Nanobody substitutions against a bacterial NlpC/P60 family protein

The chemical problem at this site is that greasy side chains lie right beside charged ones, so a binder has to cover the former without burying the latter unpaired. The target is a bacterial NlpC/P60 family protein and the binder is a 123-residue nanobody, numbered sequentially rather than by an antibody scheme. Nothing here is measured in the lab: structures and binding effects are all computational predictions.

Target sequence: MVIDTALAQLGKPYVWAGAGPNVYDCSGLTQFAYRAAGITLPHSSRMQSTMGVPVDRAHLQPGDLVFYYSPVGHVGIYLGDGLMVHAPTSGDVVRVASIDMWGYNTARRLV

Starting nanobody: QVQLQESGGGLVQAGSSLRLACAATGSTSNYDVVGWYRQAPGKQRGMVAIIDIGGIIDYADSVKGRFTISRDNAKNTVYLQMNSLKPEDTATYYCHAFVKDISGGGSTYRHYWGQGTQVTVSS

Modelled complex:
Amino acid sequence: MVIDTALAQLGKPYVWAGAGPNVYDCSGLTQFAYRAAGITLPHSSRMQSTMGVPVDRAHLQPGDLVFYYSPVGHVGIYLGDGLMVHAPTSGDVVRVASIDMWGYNTARRLV
Amino acid sequence: QVQLQESGGGLVQAGSSLRLACAATGSTSNYDVVGWYRQAPGKQRGMVAIIDIGGIIDYADSVKGRFTISRDNAKNTVYLQMNSLKPEDTATYYCHAFVKDISGGGSTYRHYWGQGTQVTVSS
């Protein structure tokens, strides 16, 4: 399942252009996790932000993709109760964080 | 299932410290994420500090440098050390856990909440 797969990557390094199994960038993590559910995503947060069905922030469900910045430049996987798992930036690792990060843009549901 | 019990809240003057504790009991001994949220009257509940199973911590910007989260896995307890308290920190503080629930024979992630402890900081 998507969430199980993403959480198994906790602690693995952020590397630009990483898509697993050992290193990830933001959209590489989402691509890797959704492949476990049989869904192929492009390795681009901007392209991912145009897929699926738009979801209002008030109606987020675990598994939804949350996107940041304008133009979109970051993505995470929603876990419920205001949390996401994401690969944040160079020098960091796959981690859980609040979705109350600056630059929230939109969210998408792929299933 | 997981049960969470907070303690350590109270009324203090600005600049004081408090230490909150959250004791966990239930069918799991480890948490994927555990931490603290707070809610002031008329505001939405917001994350204060979280720590994941690997020990990686995230703080709300408003508490960085003043609050410290820590975990004692042997006691299934998470702590929030709150230093240099401000009136703006006045809120009900809730313990939260995000846990893989194995009690149903399958694998499901669930969010658990304590009942909350009041922290009031007077000027």

Each step changes the nanobody and is compared with the baseline, meaning the best design up to that point.

1. G104P puts a rigid ring in CDR3, replacing a glycine that has no steady contact with the target. Introduced into the baseline, it produces a predicted loss in binding. The variant has no reliable docked position. No contact explains this, but the loop may need glycine's backbone freedom.

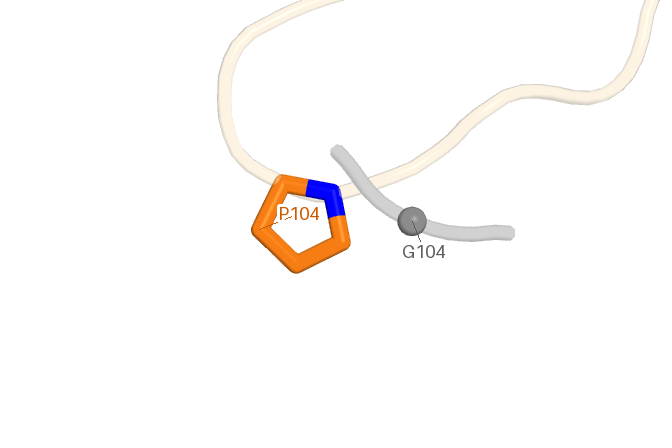
G104P overlaid on the baseline pose, with no target residue near enough to draw; close-ups show the old side chain in gray, the new one in orange and target residues in blue. The close-ups each come from a single predicted structure, whose polar contacts are dashed; the text goes by what most predictions agree on, which may be fewer bonds.

2. V33G removes the CDR1 side chain that rests against target Val96. In this variant the predicted interaction is greatly weakened, and the complex can no longer be modelled with confidence. Deleting the side chain probably leaves a hole over the target's hydrophobic strand.

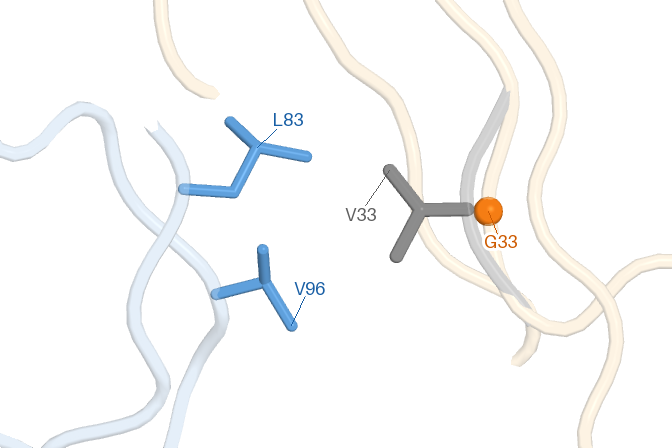
V33G overlaid on the baseline pose, with target Leu83 and Val96.

3. G54A, I57P and H96N come together. In CDR2, Gly54 has no steady contact and Ile57 makes a backbone hydrogen bond to target Arg95, while His96 in CDR3 grazes target Asp81 and Leu83. Incorporating the trio is predicted to boost affinity, and it becomes the baseline. Ala54 now meets target Leu10, while Pro57 only brushes Arg95 and Asn96 only brushes Asp81. The binder's Asp32, Tyr37 and Asp52 also gain packing against target Leu7, Asp81 and Leu10, respectively. Better coverage of the leucines and a stiffer CDR2 are plausible reasons, but no single substitution can take the credit.

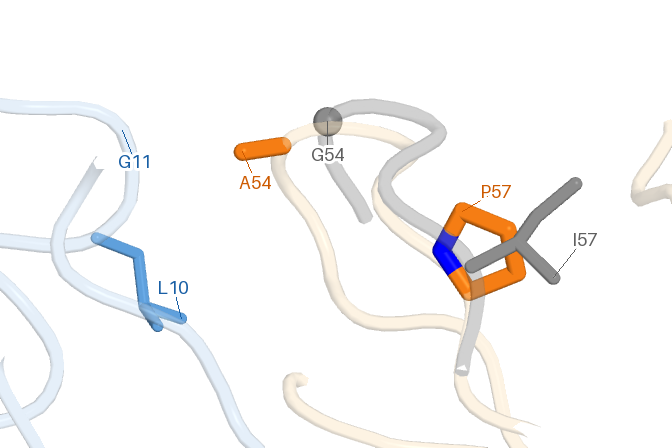
I57P and G54A, with target Leu10 and Gly11.

4. D52S, N96R and Y109E are next. Asp52 lies against target Leu10 and Val96, and Asn96 skims target Asp81. Tyr109 in CDR3 covers Ile3, Asp4 and Leu7 on the target's helix and hydrogen bonds to Asp4. Following these substitutions, the binder is expected to bind far more weakly, and it finds no dependable pose. Swapping an aromatic ring for a carboxylate beside Asp4 is a reasonable suspect, though the three changes are not separated.

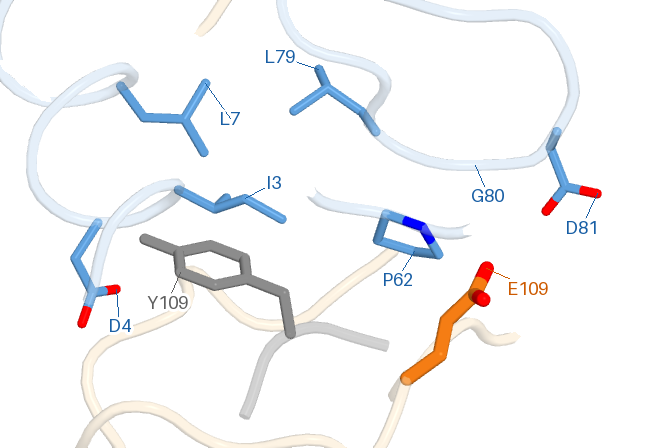
Y109E overlaid on the baseline pose, with target Ile3, Asp4, Leu7, Pro62, Leu79, Gly80 and Asp81.

5. N96H, F98Y and D101Y all fall in CDR3. Asn96 lightly touches target Asp81, Phe98 sits against target Ile3, Leu7 and Leu79, and Asp101 has no steady partner. Predicted affinity goes down. Tyr98 keeps Leu7 and Leu79 but not Ile3, His96 grazes Asp81 and Leu83, and Tyr101 finds no lasting contact. The binder also loses Tyr37's packing against Asp81 and His111's hydrogen bond to the target's Gly80 backbone, which suggests a small shift in seating.

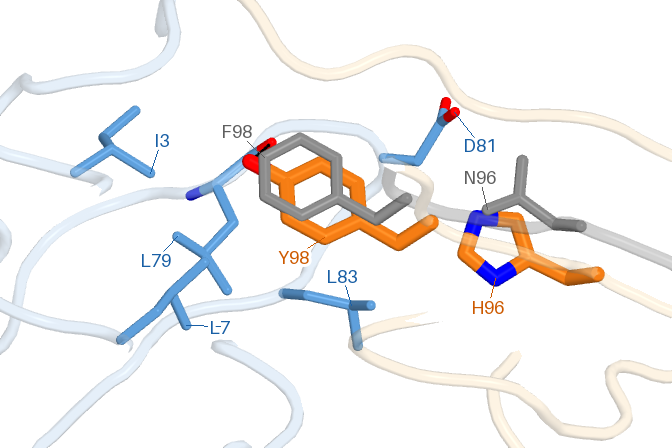
F98Y and N96H, with target Ile3, Leu7, Leu79, Asp81 and Leu83.

6. V33T keeps the branched shape that meets target Val96 but trades a methyl for a hydroxyl. It produces a large predicted loss in binding, with no trustworthy pose. Since the size hardly changes, the likely cost is burying a polar group against hydrocarbon.

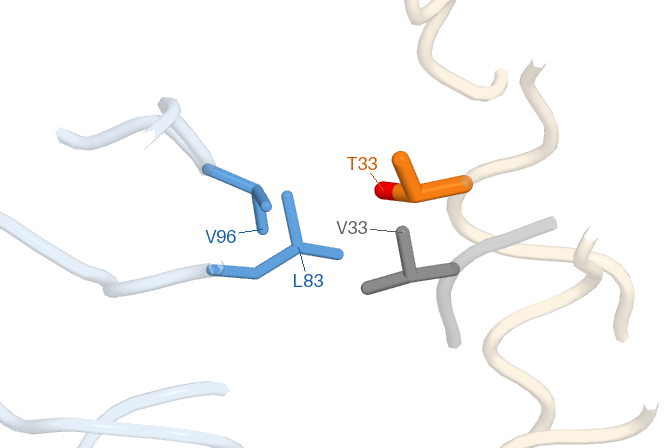
V33T, with target Leu83 and Val96.

7. F98I replaces the ring lying on target Ile3, Leu7 and Leu79 with a smaller aliphatic group. In this variant the modelled interaction is roughly preserved, and the baseline keeps Phe98. Ile98 makes only glancing contact with target Leu79 and Leu83, and His111 loses its bond to the Gly80 backbone. The contacts don't explain why this costs so little, although the position does stay nonpolar.

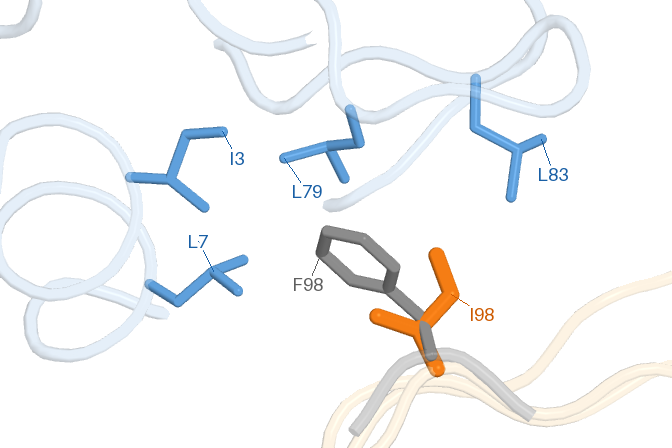
F98I, with target Ile3, Leu7, Leu79 and Leu83.

8. I50L, D58N and Y109F each look conservative on paper. Ile50 contacts target Leu83 and Val96, Asp58 lies on target Ala97 and hydrogen bonds to the Ser98 backbone, and Tyr109 covers the helix and bonds to Asp4. Incorporating them is predicted to reduce affinity sharply, leaving the docking uncertain. Altered branching, a lost charge or the missing hydroxyl could each be responsible.

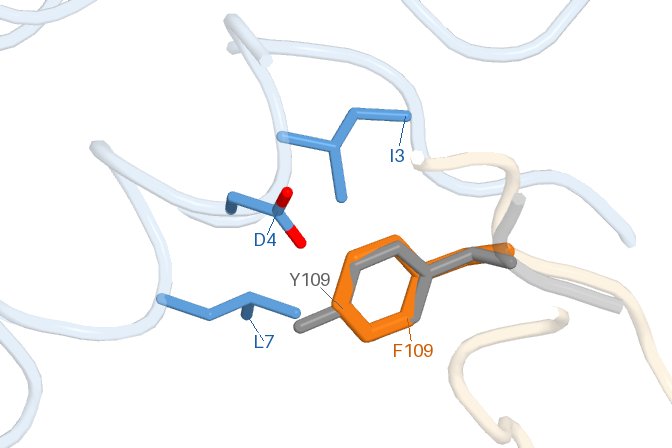
Y109F overlaid on the baseline pose, with target Ile3, Asp4 and Leu7.

9. H111Y changes a CDR3 histidine that hydrogen bonds to the target backbone at Leu79 and Gly80, nestles against Gly80 and Asp81, and also bonds to Asp81. Following H111Y, predicted binding is much weaker, and no credible pose emerges. Tyrosine is longer and lacks the ring nitrogens, so it probably cannot reproduce this close polar fit.

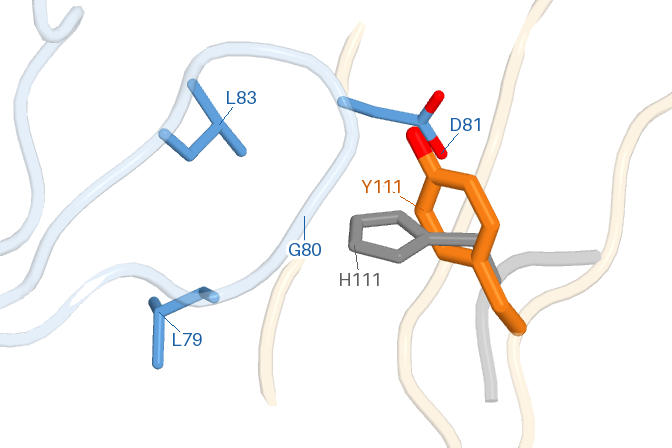
H111Y overlaid on the baseline pose, with target Leu79, Gly80, Asp81 and Leu83.

10. F98Y, now alone, adds a hydroxyl to the ring that touches target Ile3, Leu7 and Leu79. Computed affinity drops steeply, and the model cannot place the binder reliably. Given that isoleucine is tolerated, this patch appears to object to the added polarity or length. Why the loss is milder in step 5 is unclear.

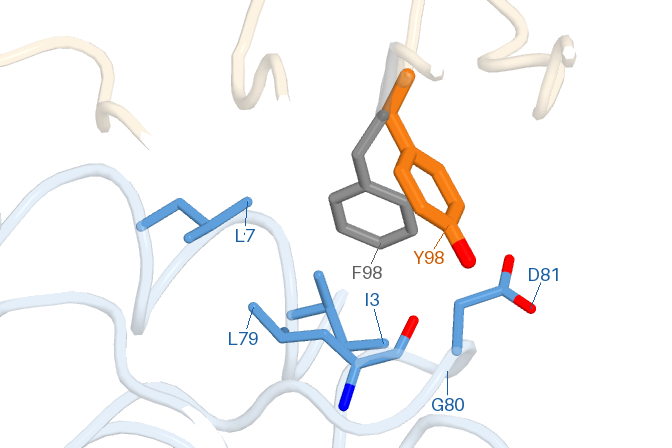
F98Y overlaid on the baseline pose, with target Ile3, Leu7, Leu79, Gly80 and Asp81.

11. V33L, K100N and H111A alter the valine on target Val96, the lysine that forms a salt bridge with target Asp4, and the histidine bonded to the target's Leu79 to Asp81 stretch. Together they produce a large predicted loss in binding, and no pose is convincing. Three separate contact points change at once, so the blame cannot be divided.

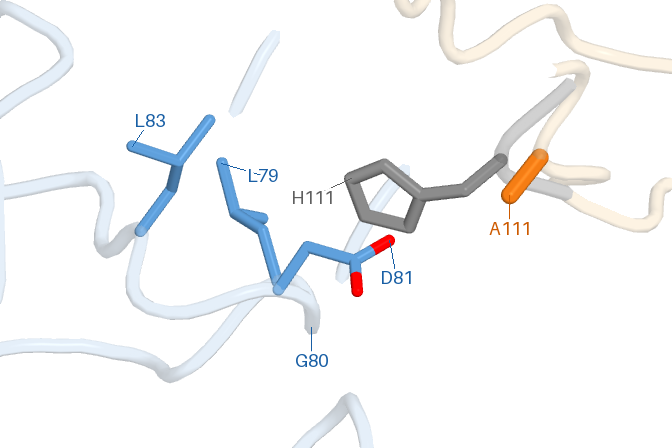
H111A overlaid on the baseline pose, with target Leu79, Gly80, Asp81 and Leu83.

12. I56S puts a small polar residue in CDR2 where isoleucine leans on target Arg95. In this variant the predicted interaction is strengthened, and it becomes the baseline. Ser56 still contacts Arg95, and the binder's Asp52 gains a hydrogen bond to the backbone of target Val96. Removing bulk may let CDR2 settle closer to the strand, and serine is a reasonable neighbor for a charged side chain.

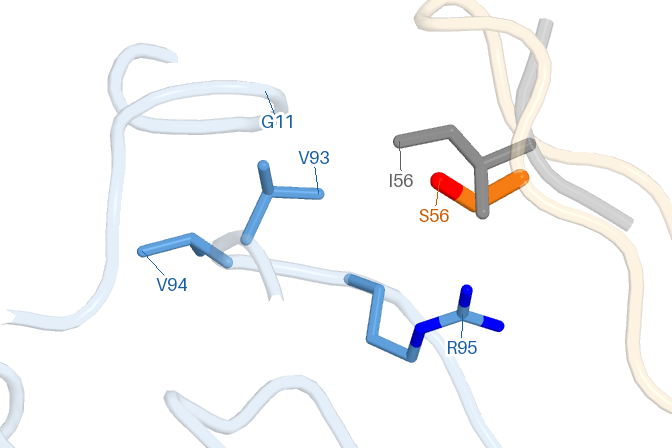
I56S, with target Gly11, Val93, Val94 and Arg95.

13. F98Y is tried on this new baseline, where Phe98 touches target Leu7 and Leu79. Incorporating it is predicted to reduce affinity greatly. Tyr98 reaches the same two leucines, so the contacts don't explain the loss, but a poorly accommodated hydroxyl would again fit.

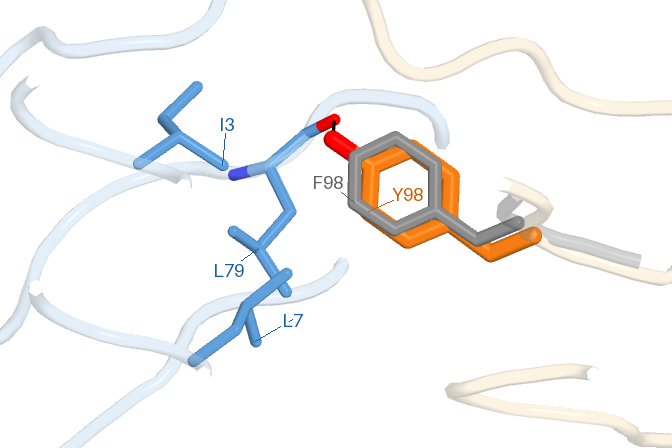
F98Y, with target Ile3, Leu7 and Leu79.

14. A54T, F98L and S107Y change the alanine on target Leu10, the phenylalanine on target Leu7 and Leu79, and a CDR3 serine that skims target Asp4. Following these substitutions, the binder is expected to bind far more weakly. Thr54 keeps Leu10, Ile53 joins it there, and Tyr107 lies against Asp4, but Leu98 retains only Leu79. The binder also loses Asp32's contact with Leu7, Asp52's with Leu10, and the backbone hydrogen bond that Pro57 makes to Arg95 in the baseline. The new contacts seem not to repay those losses.

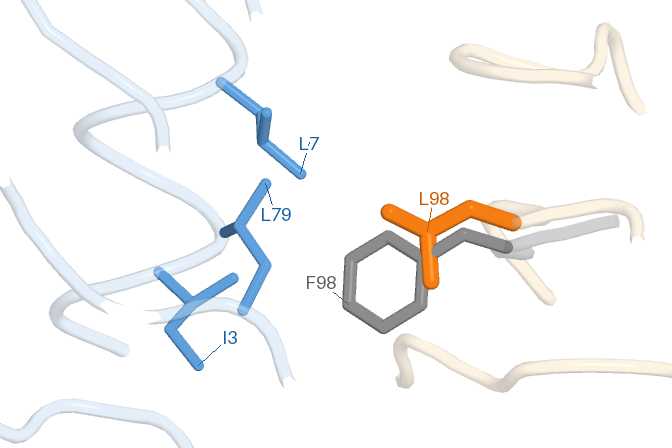
F98L, with target Ile3, Leu7 and Leu79.

15. P57V, D58I and F98Y affect Pro57's backbone bond to target Arg95, Asp58's contacts with target Ala97 and Ser98, and Phe98's with the two leucines. Predicted affinity falls heavily, with no well-defined pose. F98Y alone does comparable damage, so this says little about the two CDR2 changes.

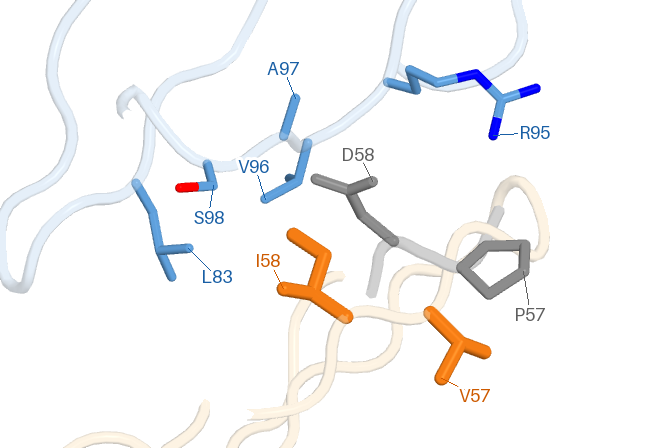
D58I and P57V, with target Leu83, Arg95, Val96, Ala97 and Ser98.

16. V34L enlarges a CDR1 residue that has no steady contact with the target. It produces a predicted gain in binding and is carried into the baseline. Leu34 makes no steady contact either, and His111 even loses its hydrogen bond to target Asp81. The contacts don't account for the gain, which may come from packing inside the nanobody that supports the loops.

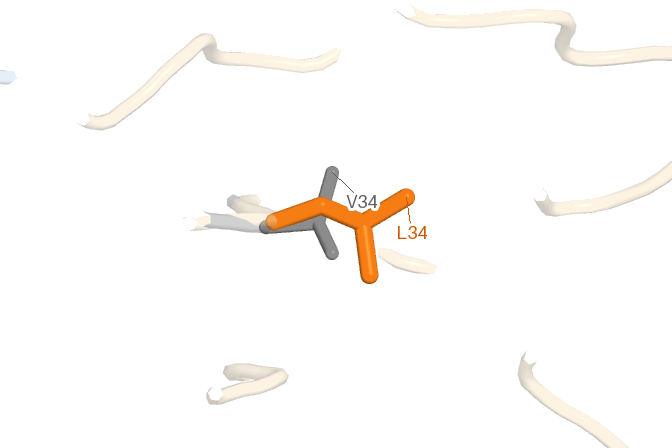
V34L, with no target residue close enough to draw.

17. V33I adds one carbon to the side chain facing target Val96. In this variant the modelled interaction is severely weakened, although Ile33 still touches Val96. Taken with glycine and threonine, this suggests a snug nonpolar space that matches valine's size.

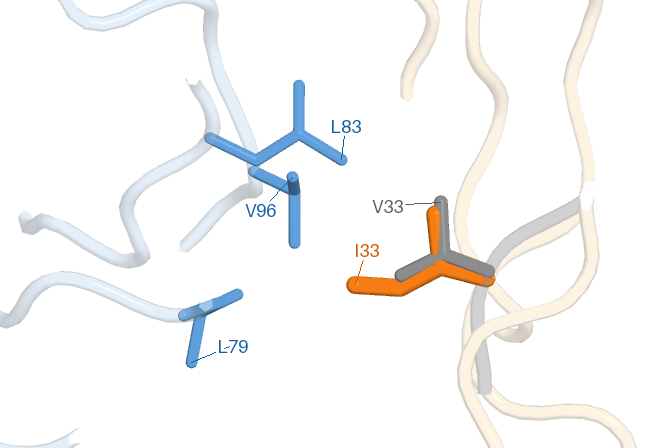
V33I, with target Leu79, Leu83 and Val96.

18. D32I makes a CDR1 residue that rests on target Leu7 hydrophobic. Incorporating it is predicted to reduce affinity, so Asp32 stays. Ile32 keeps Leu7, Ile50 gains target Ala97, and His111 regains its bond to Asp81. However, Tyr37, Met47 and Asp52 lose their packing against target Asp81, Ser98 and Leu10, respectively. A better local match apparently comes at the price of shifting the wider interface.

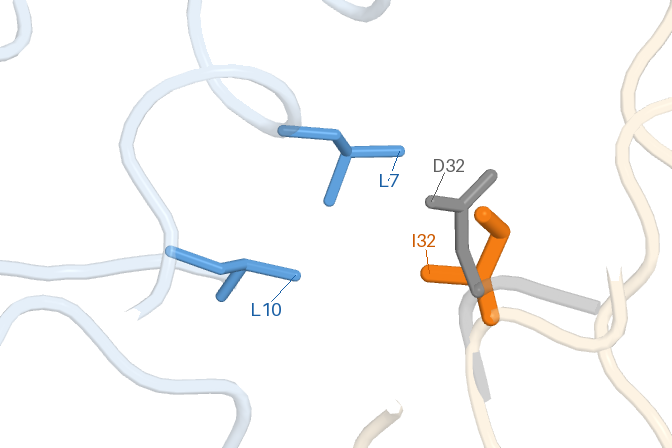
D32I, with target Leu7 and Leu10.

The best design overall is the one from step 16, carrying V34L, G54A, I56S, I57P and H96N. It has a confidently modelled interface and is predicted to bind far better than the starting nanobody.

Final nanobody: QVQLQESGGGLVQAGSSLRLACAATGSTSNYDVLGWYRQAPGKQRGMVAIIDIAGSPDYADSVKGRFTISRDNAKNTVYLQMNSLKPEDTATYYCNAFVKDISGGGSTYRHYWGQGTQVTVSS

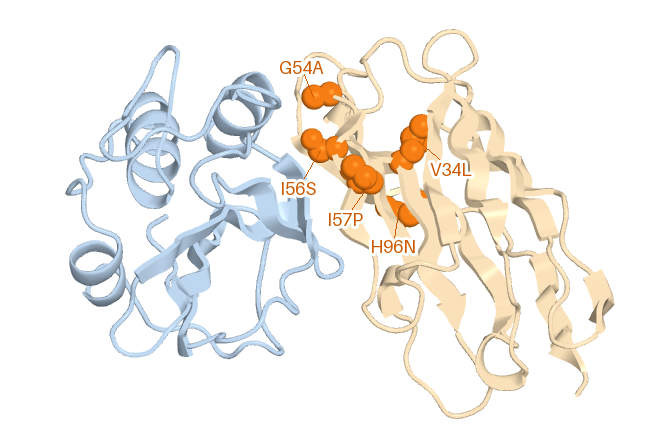
The final complex, with the target in pale blue, the binder in pale orange and side chains that differ from the start as orange spheres.

So what does this target want? The predictions favor closely fitted nonpolar side chains over its hydrophobic surface: Val33 and Ile50 against target Val96, and Phe98 against target Ile3, Leu7 and Leu79. Position 33 fares best as valine, while 98 tolerates isoleucine but not tyrosine.

Around these, the predictions favor polar partners. His111 bonds to the target backbone at Leu79 and Gly80, with framework Tyr37 and Trp113 against Asp81. Lys100 and Tyr109 pair with target Asp4, though neither is tested alone. In CDR2, Asp52, Pro57 and Asp58 hydrogen bond along the target strand from Arg95 to Ser98, with a small Ser56 beside Arg95 and Ala54 on Leu10. Away from the contacts, leucine is preferred to valine at 34.

The changes to avoid, on these predictions, are resizing Val33, adding a hydroxyl at 33 or 98, putting tyrosine at 111 or proline at 104, and assuming that a greasier residue, such as isoleucine at 32, must help because it faces a leucine.